Q: What is the target, and how does the starting design sit on it?

A: The target is a DUF7574 domain-containing protein, and the design is an 89-residue minibinder.

Target: MAAFTKYDHSTGSYKAVPGTEDFIEVDVADTGGYSWSAFGVYFSPSARRYFWLSDSGCSCYSYGEYVASIEDFENGSREDALRAAKAEVTVPTKEDRWGDYFTQDQRDRILAAIRNFDEAAAAKEATK

Starting design: MKIEEIMKELFEDFIEEPEDIYILQDAFYMYRNAPKDLKNDVEKVKFMIEITEKALKKPIKSPRVRRHYERALEFLKKLLKEVEKEEGQ

Predicted structure:
Amino acid sequence: MAAFTKYDHSTGSYKAVPGTEDFIEVDVADTGGYSWSAFGVYFSPSARRYFWLSDSGCSCYSYGEYVASIEDFENGSREDALRAAKAEVTVPTKEDRWGDYFTQDQRDRILAAIRNFDEAAAAKEATK
Amino acid sequence: MKIEEIMKELFEDFIEEPEDIYILQDAFYMYRNAPKDLKNDVEKVKFMIEITEKALKKPIKSPRVRRHYERALEFLKKLLKEVEKEEGQ
């Protein structure tokens, strides 16, 4: 997967965010729904760092739409990404009557994806 | 039916920018999908306010989205007052 893309209202299409051209998607958790939340984690082979973005919005907005460049992402080590995912991809302790929350499956999946991400394979693919 | 007409009338005096139309659309959506065990429109609007307050507590990167929810909360509070007047009739 290349580049982080976002919805561009001026063209009605998705556009690549500058600086993210070598991003490889690790995983994305997205609640969907009326009042959505999303948390995406990416790896940059050239930077050898993880990048992530936590965002939320409404029907009028898409995940990452406000992001202008790689500078708008948090970044760090695998351990930093895990810590961020644990803090941001939370599951309610009781049933939510509205249903716009992350599930345990989404949380388990993204944590496992970050923990098991093969950086060497990603670096090899980037050199083609 | 009647509350959606109240929403439309209230919104006509509330709108400041074209994108505010999403505030009205979201209110219709929340009302139509409110839990069925809520007793009346007053309780449904209180629920809609609760949802909007929760949305404001989430990570929000866009000032437009934050403004949307802040304005939506203002709209819903005005709606609550109007619905309470109708129920008091």
């Amino acid at each position: 997967m290349a580049a982080f893309t976002k919805y561009d209202h001026s063209t009605g299409s998705y556009k690549a965010v500058p600086g993210t051209e070598d991003f490889i998607e690790v995983d994305v958790a997205d609640t969907g729904g009326y009042s959505w939340s999303a948390f995406g984690v990416y790896f940059s082979p050239s930077a050898r760092r993880y990048f992530w973005l936590s965002d939320s919005g409404c029907s009028c907005y898409s995940y990452g739409e406000y992001v202008a460049s790689i500078e708008d992402f948090e970044n760090g080590s695998r351990e930093d990404a895990l810590r961020a995912a644990k803090a941001e991809v939370t599951v309610p302790t009781k049933e939510d009557r509205w249903g716009d929350y992350f599930t345990q499956d989404q949380r388990d999946r993204i944590l496992a994806a970050i923990r098991n991400f093969d950086e060497a394979a990603a670096a090899k693919e980037a050199t083609k | 039916m009647k509350i959606e007409e109240i929403m439309k009338e209230l919104f006509e005096d509330f709108i400041e920018e074209p994108e505010d139309i999403y505030i009205l659309q979201d209110a219709f959506y929340m009302y139509r999908n409110a839990p069925k065990d809520l007793k009346n429109d007053v309780e449904k609007v209180k629920f809609m306010i609760e949802i909007t307050e929760k949305a404001l507590k989430k990570p929000i990167k866009s000032p437009r989205v934050r403004r949307h929810y802040e304005r939506a909360l203002e709209f819903l509070k005005k709606l609550l007052k109007e619905v309470e007047k109708e129920e008091g009739q």

The binder's second and third helices gather around target W98, with the second also touching Y34. The following binder loop runs along the target strand from S54 to G57, and the fourth helix lies over target G57, C58 and Y61. All structures and binding outcomes here are computed, and none has been measured.

Q: Binder D26, in the second helix, rests against target Y34. What does D26M do?

A: Computed binding holds about steady, and the starting design remains the baseline. Methionine also touches Y34, so that contact seems not to need a charge.

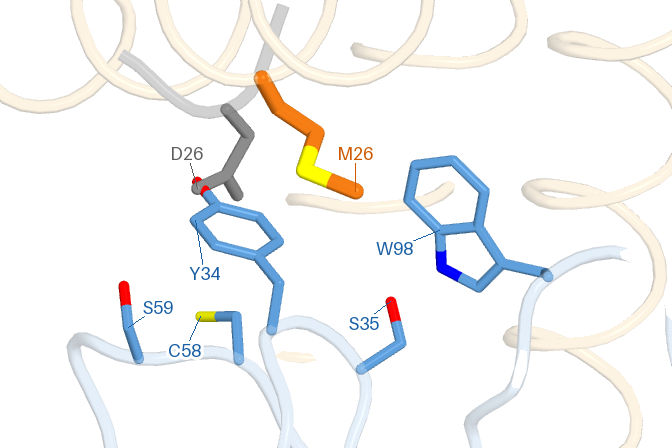
D26M near target Y34 and S59, with the old side chain gray, the new one orange and target residues blue. The close-ups each come from a single predicted structure, whose polar contacts are dashed; the discussion ignores those that don't recur across predictions.

Q: What about S62M, at a binder loop position touching target Y61 and Y66?

A: This variant is expected to be a stronger binder and becomes the baseline. Methionine meets the same tyrosines, probably covering their rings better than serine can. Binder K61 also trades its hydrogen bond with target D55 for bonds to Y66 and the S54 backbone.

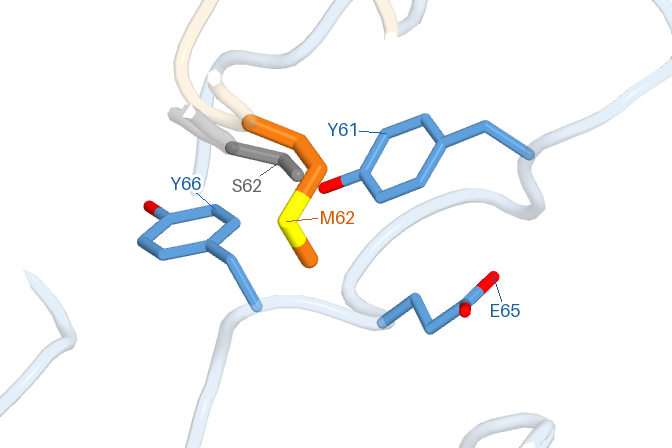
S62M with target Y61, E65 and Y66.

Q: Binder K54, in the third helix, lies against target Y101. How does K54R compare?

A: Predicted binding is about the same, so lysine stays. Arginine adds a salt bridge to target D100 and a hydrogen bond to Y101, but these bring no evident gain.

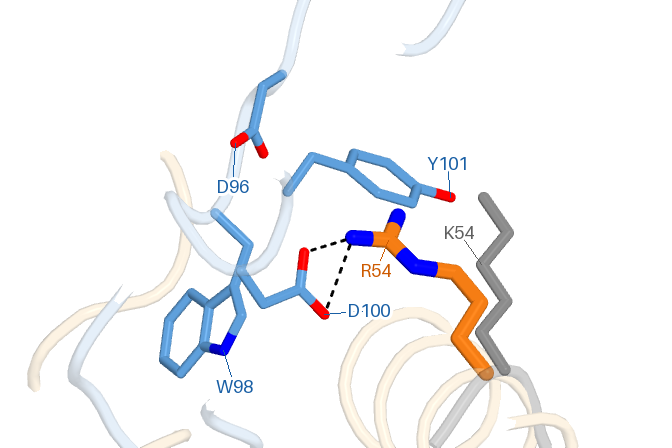
K54R with target D100 and Y101.

Q: In the fourth helix, binder Y69 hydrogen-bonds to the backbone of target Y34, G57 and C58 and packs against S35, G57 and C58. What happens with Y69N?

A: Computed binding goes down. Asparagine only grazes target C58, which also loses contact with binder V65 and H68. The side chain is probably too short to fill the space.

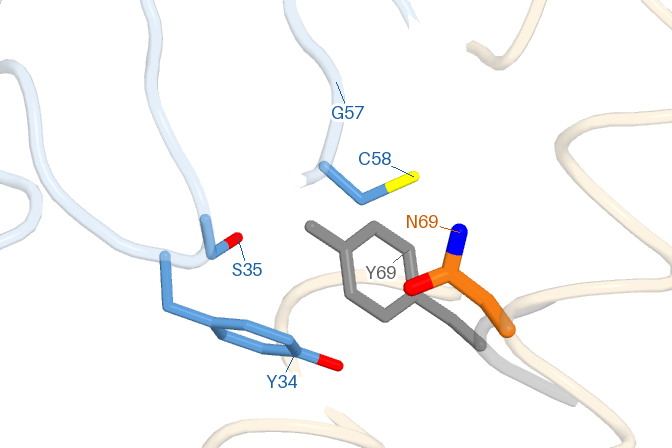
Y69N with target Y34, S35, G57 and C58.

Q: Binder loop residue K58 hydrogen-bonds to target S37 and the backbone of S35 and D100. V65, in the fourth helix, covers target G57, C58 and Y61. What of K58R with V65G?

A: The pair gives a poorer predicted binder. Arginine finds hydrogen bonds around target S35 to S37 but loses D100, while glycine hardly reaches Y61. Lost packing and glycine's weak helix preference could be responsible, though neither substitution is isolated.

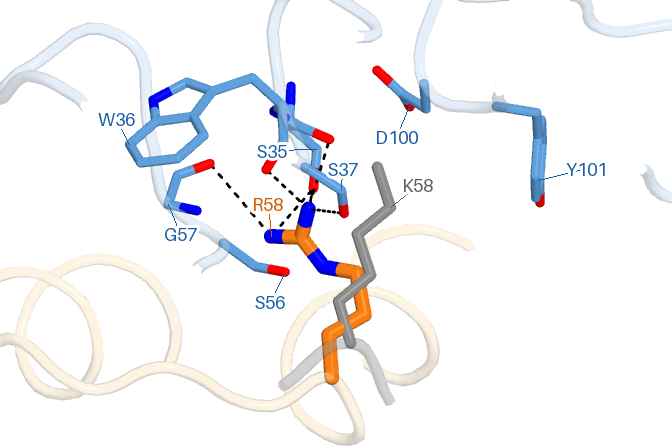
K58R with target S35, W36, S37 and G57.

Q: Binder D26 touches target Y34 and bonds to S59, while the backbone of binder P59 bonds to target S56. How do D26V and P59Y fare together?

A: Computed binding falls sharply, and no reliable bound arrangement emerges. Proline may hold the loop in shape against the target strand, but the valine could also be at fault.

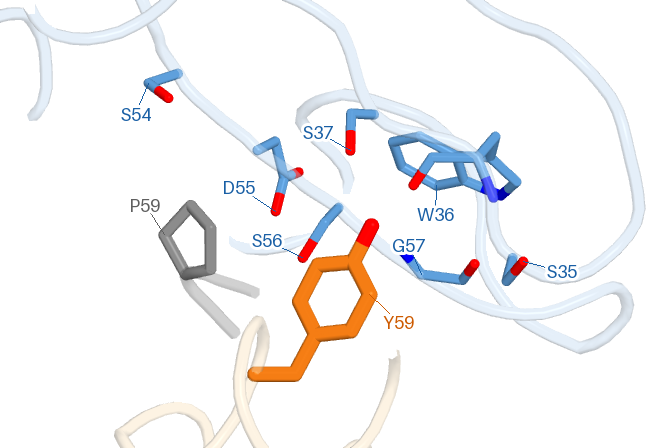
P59Y, laid onto the earlier design's pose, with target S54, D55 and S56.

Q: And V65F, where the binder's valine sits on target G57, C58 and Y61?

A: It is expected to be a weaker binder. Phenylalanine touches the same residues, but binder M62 loses target Y61 and binder K58 loses its bond to S37. The larger ring probably displaces its neighbours.

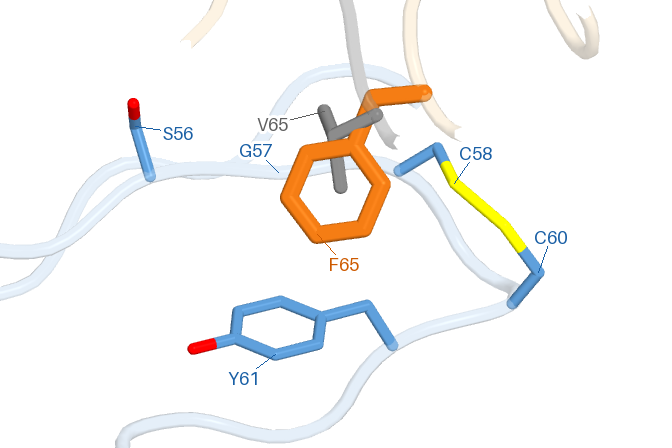
V65F with target G57, C58 and Y61.

Q: Binder F47, in the third helix, contacts target R97 and W98. What does F47I change?

A: Computed binding scarcely moves, and the baseline stands. Isoleucine keeps target W98, which binder P35 now also touches, so a nonaromatic hydrophobic side chain appears sufficient.

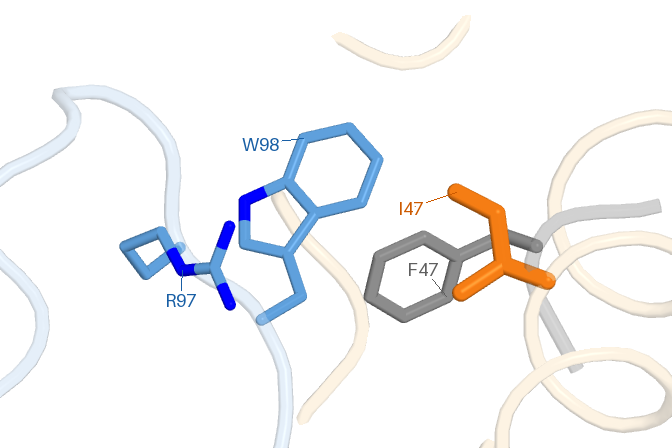
F47I with target R97 and W98.

Q: Binder K58 reaches target S35, S37, S56, D100 and Y101. What follows from K58H alone?

A: The result is a poorer predicted binder. Histidine makes no lasting target contact, probably because it is too short and rigid to reach lysine's partners.

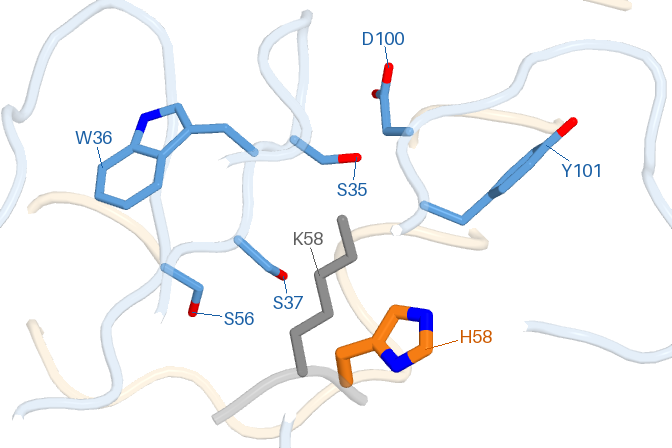
K58H with target S35, S37 and D100.

Q: Binder M62 lies on target Y61 and Y66, and binder V65 on G57, C58 and Y61. How does M62N with V65L do?

A: Computed binding drops. Asparagine bonds to target E65 but leaves Y61, leucine leaves C58, and binder K61 loses its bonds to target S54 and Y66. Either substitution could be disturbing the fit.

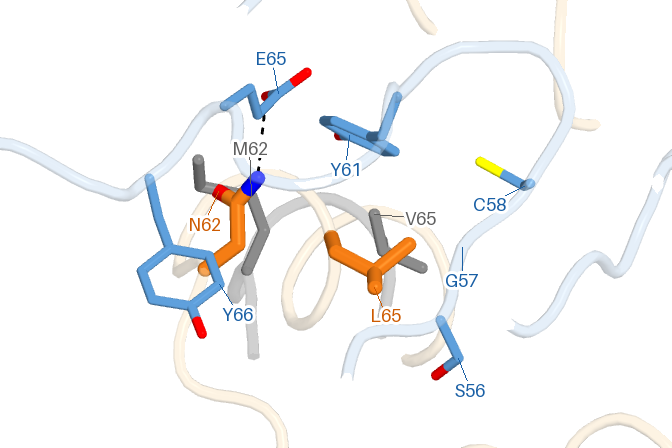
M62N and V65L with target C58, Y61, E65 and Y66.

Q: What does K54F do to the binder lysine beside target Y101?

A: That variant is expected to be a weaker binder. The ring moves onto target W98, while binder Y29, M30 and N33 lose it, suggesting that phenylalanine disrupts existing packing.

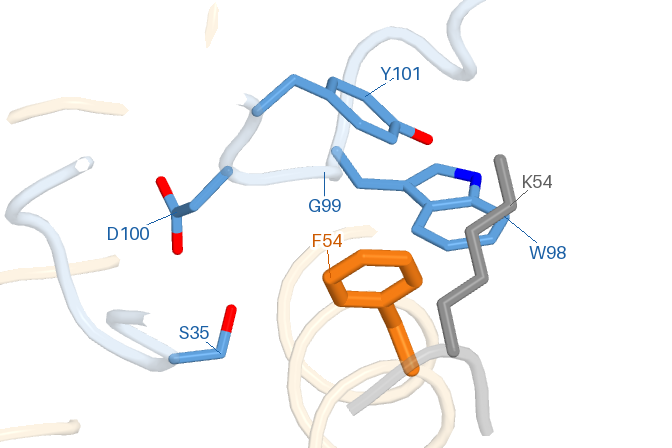
K54F with target W98 and Y101.

Q: In the binder loop, K58 bonds to target S35, S37 and D100, and K61 to S54 and Y66. What about K58L with K61W?

A: This is a much poorer predicted binder, with no dependable placement on the target. Losing both lysines' polar tips may unseat the loop, though their shares cannot be separated.

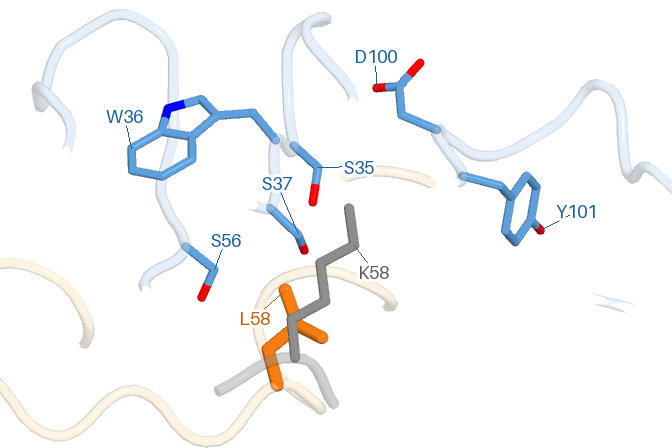
K58L with target S35, S37 and D100.

Q: And K61N alone, at the binder lysine bonded to target Y66 and the S54 backbone?

A: Computed binding is essentially unchanged, so K61 is kept. Asparagine preserves the bond to target S54, adds D55 and still touches Y66. Another hydrogen-bond donor can apparently serve here.

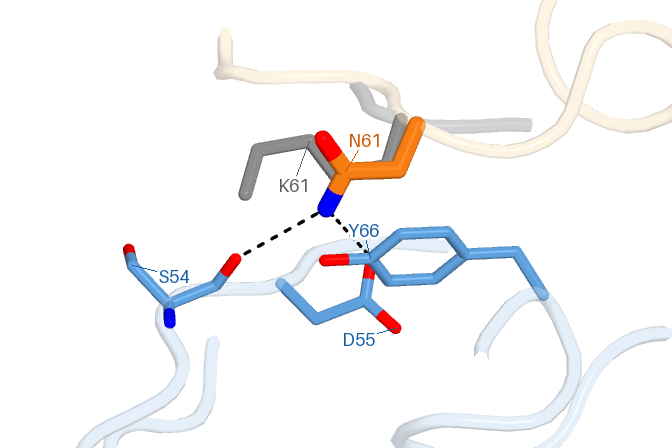
K61N with target S54, D55 and Y66.

Q: Binder Y69 bonds to the backbone of target Y34, G57 and C58. What is the effect of Y69F?

A: Computed binding goes up greatly, making this the new baseline. Phenylalanine gives up those bonds but packs against target Y34, S35, G57 and C58, and binder K58 gains a bond to the S35 side chain. Burying the hydroxyl may cost more than its bonds repay, or the ring may sit better without it.

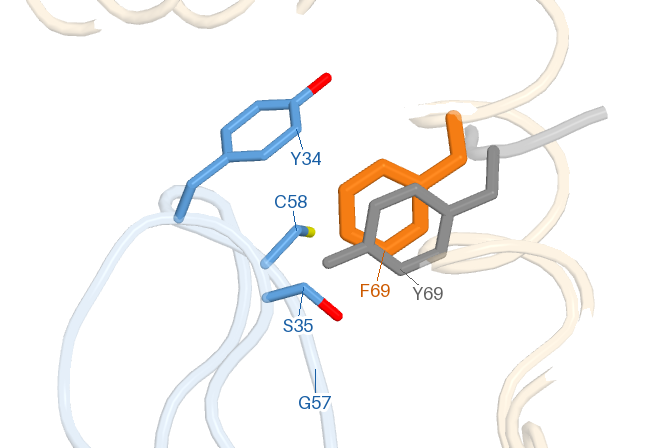
Y69F with target Y34, S35, G57 and C58.

Q: With binder F69 spanning target Y34, S35, G57 and C58, how does F69L compare?

A: Leucine makes a poorer predicted binder. It retains only target C58, and the added bond from binder K58 to S35 disappears. The site seems to need a broad ring as well as hydrophobicity.

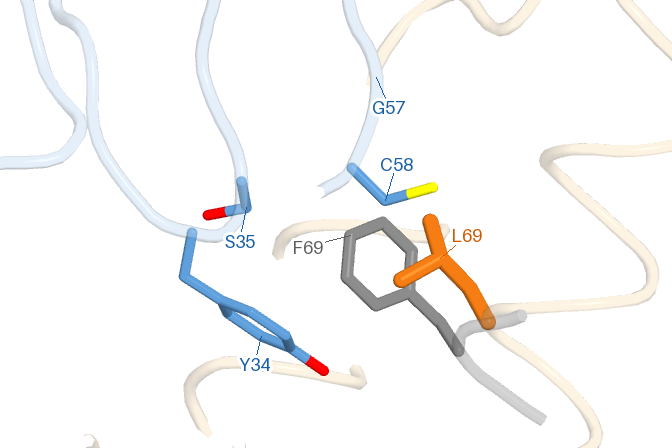
F69L with target Y34, S35, G57 and C58.

Q: Binder N33, in the second helix, touches target W98, and binder F69 covers that same patch around G57. What about N33D with F69Y?

A: The variant is expected to be a far weaker binder. Aspartate leaves target W98 to bond with Y34, and tyrosine regains its backbone bonds. Undoing Y69F could explain much of the decline, leaving the part played by N33D uncertain.

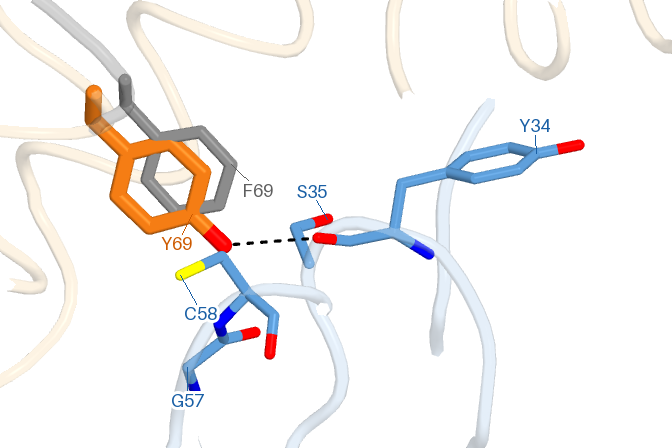
F69Y with target Y34, S35, G57 and C58.

Q: Binder I51, in the third helix, touches target Y34 and W98, while R67, in the fourth, has no stable target contact. What do I51M and R67E do?

A: They give a better predicted binder, and both enter the baseline. Methionine extends to target G99, and W98 exchanges binder Y29, M30 and N33 for P35, L38 and E50. Glutamate stays off the target. Repacking around W98 is a plausible cause, but the charge reversal could contribute.

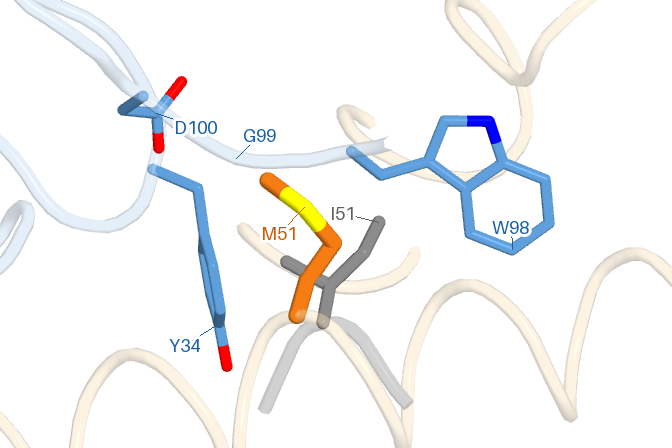
I51M with target Y34, W98 and G99.

Q: Binder Q25, in the second helix, makes no consistent target contact, and binder F47 rests on target W98. How about Q25D with F47M?

A: Computed binding stays roughly level, and neither is retained. Aspartate remains clear of the target, methionine keeps W98, and binder K54 gains a salt bridge to target D96. Position 47 again looks tolerant.

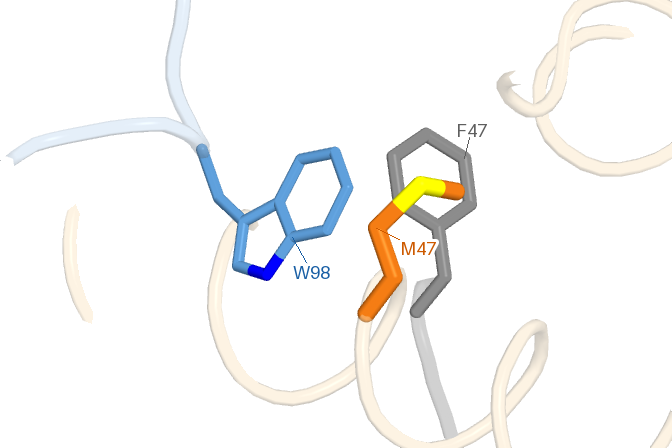
F47M with target W98.

Q: Binder K54 now hydrogen-bonds to target Y101 and the W98 backbone. What happens with K54Y?

A: Computed binding goes down. Tyrosine packs against target W98, G99 and Y101 without those bonds, and binder P35 and L38 lose W98. Like phenylalanine, it seems to compete with the packing already there.

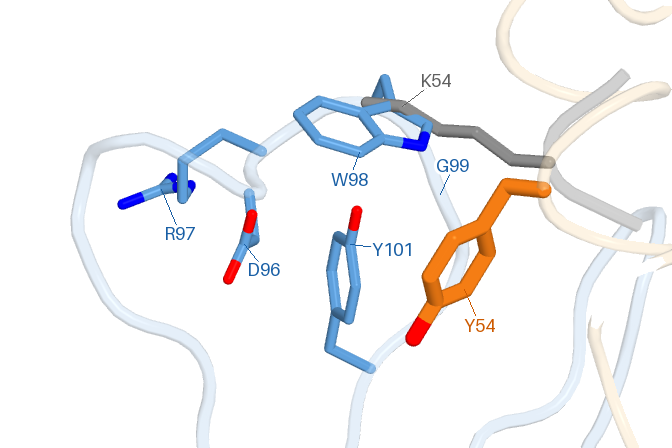
K54Y with target W98, G99 and Y101.

Q: Which design comes out best overall?

A: The one carrying I51M, S62M, R67E and Y69F. It is expected to be a much stronger binder than the starting design, and its interface is predicted with confidence.

Final design: MKIEEIMKELFEDFIEEPEDIYILQDAFYMYRNAPKDLKNDVEKVKFMIEMTEKALKKPIKMPRVREHFERALEFLKKLLKEVEKEEGQ

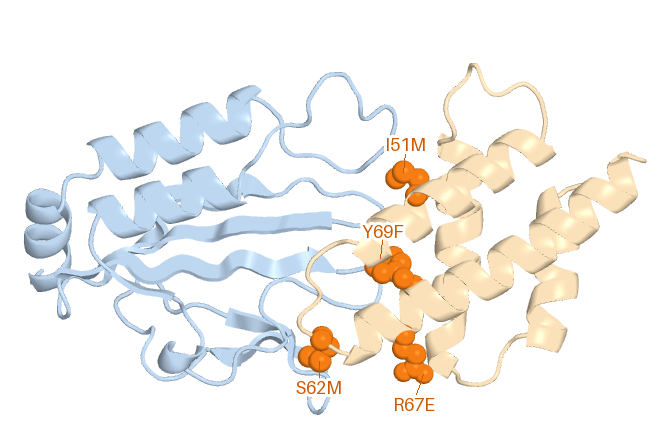
The final complex, with the target pale blue, the binder pale orange and side chains that differ from the start as orange spheres.

Q: What does this target want from a binder?

A: The predictions favor phenylalanine at binder position 69, over target Y34, S35, G57 and C58, ahead of tyrosine or smaller side chains. Beside it, they favor compact V65 and methionine at 62 against target Y61 and Y66. The binder loop does best with K58 reaching target S35 and S37, with P59 retained, and with a donor such as lysine or asparagine at 61.

Around target W98, they favor a hydrophobic side chain at binder position 47, lysine or arginine at 54, and methionine at 51, whose gain is seen only together with E67. They argue against aromatic rings at 54 or 65, histidine at 58, and assuming that more hydrogen bonds mean a better design.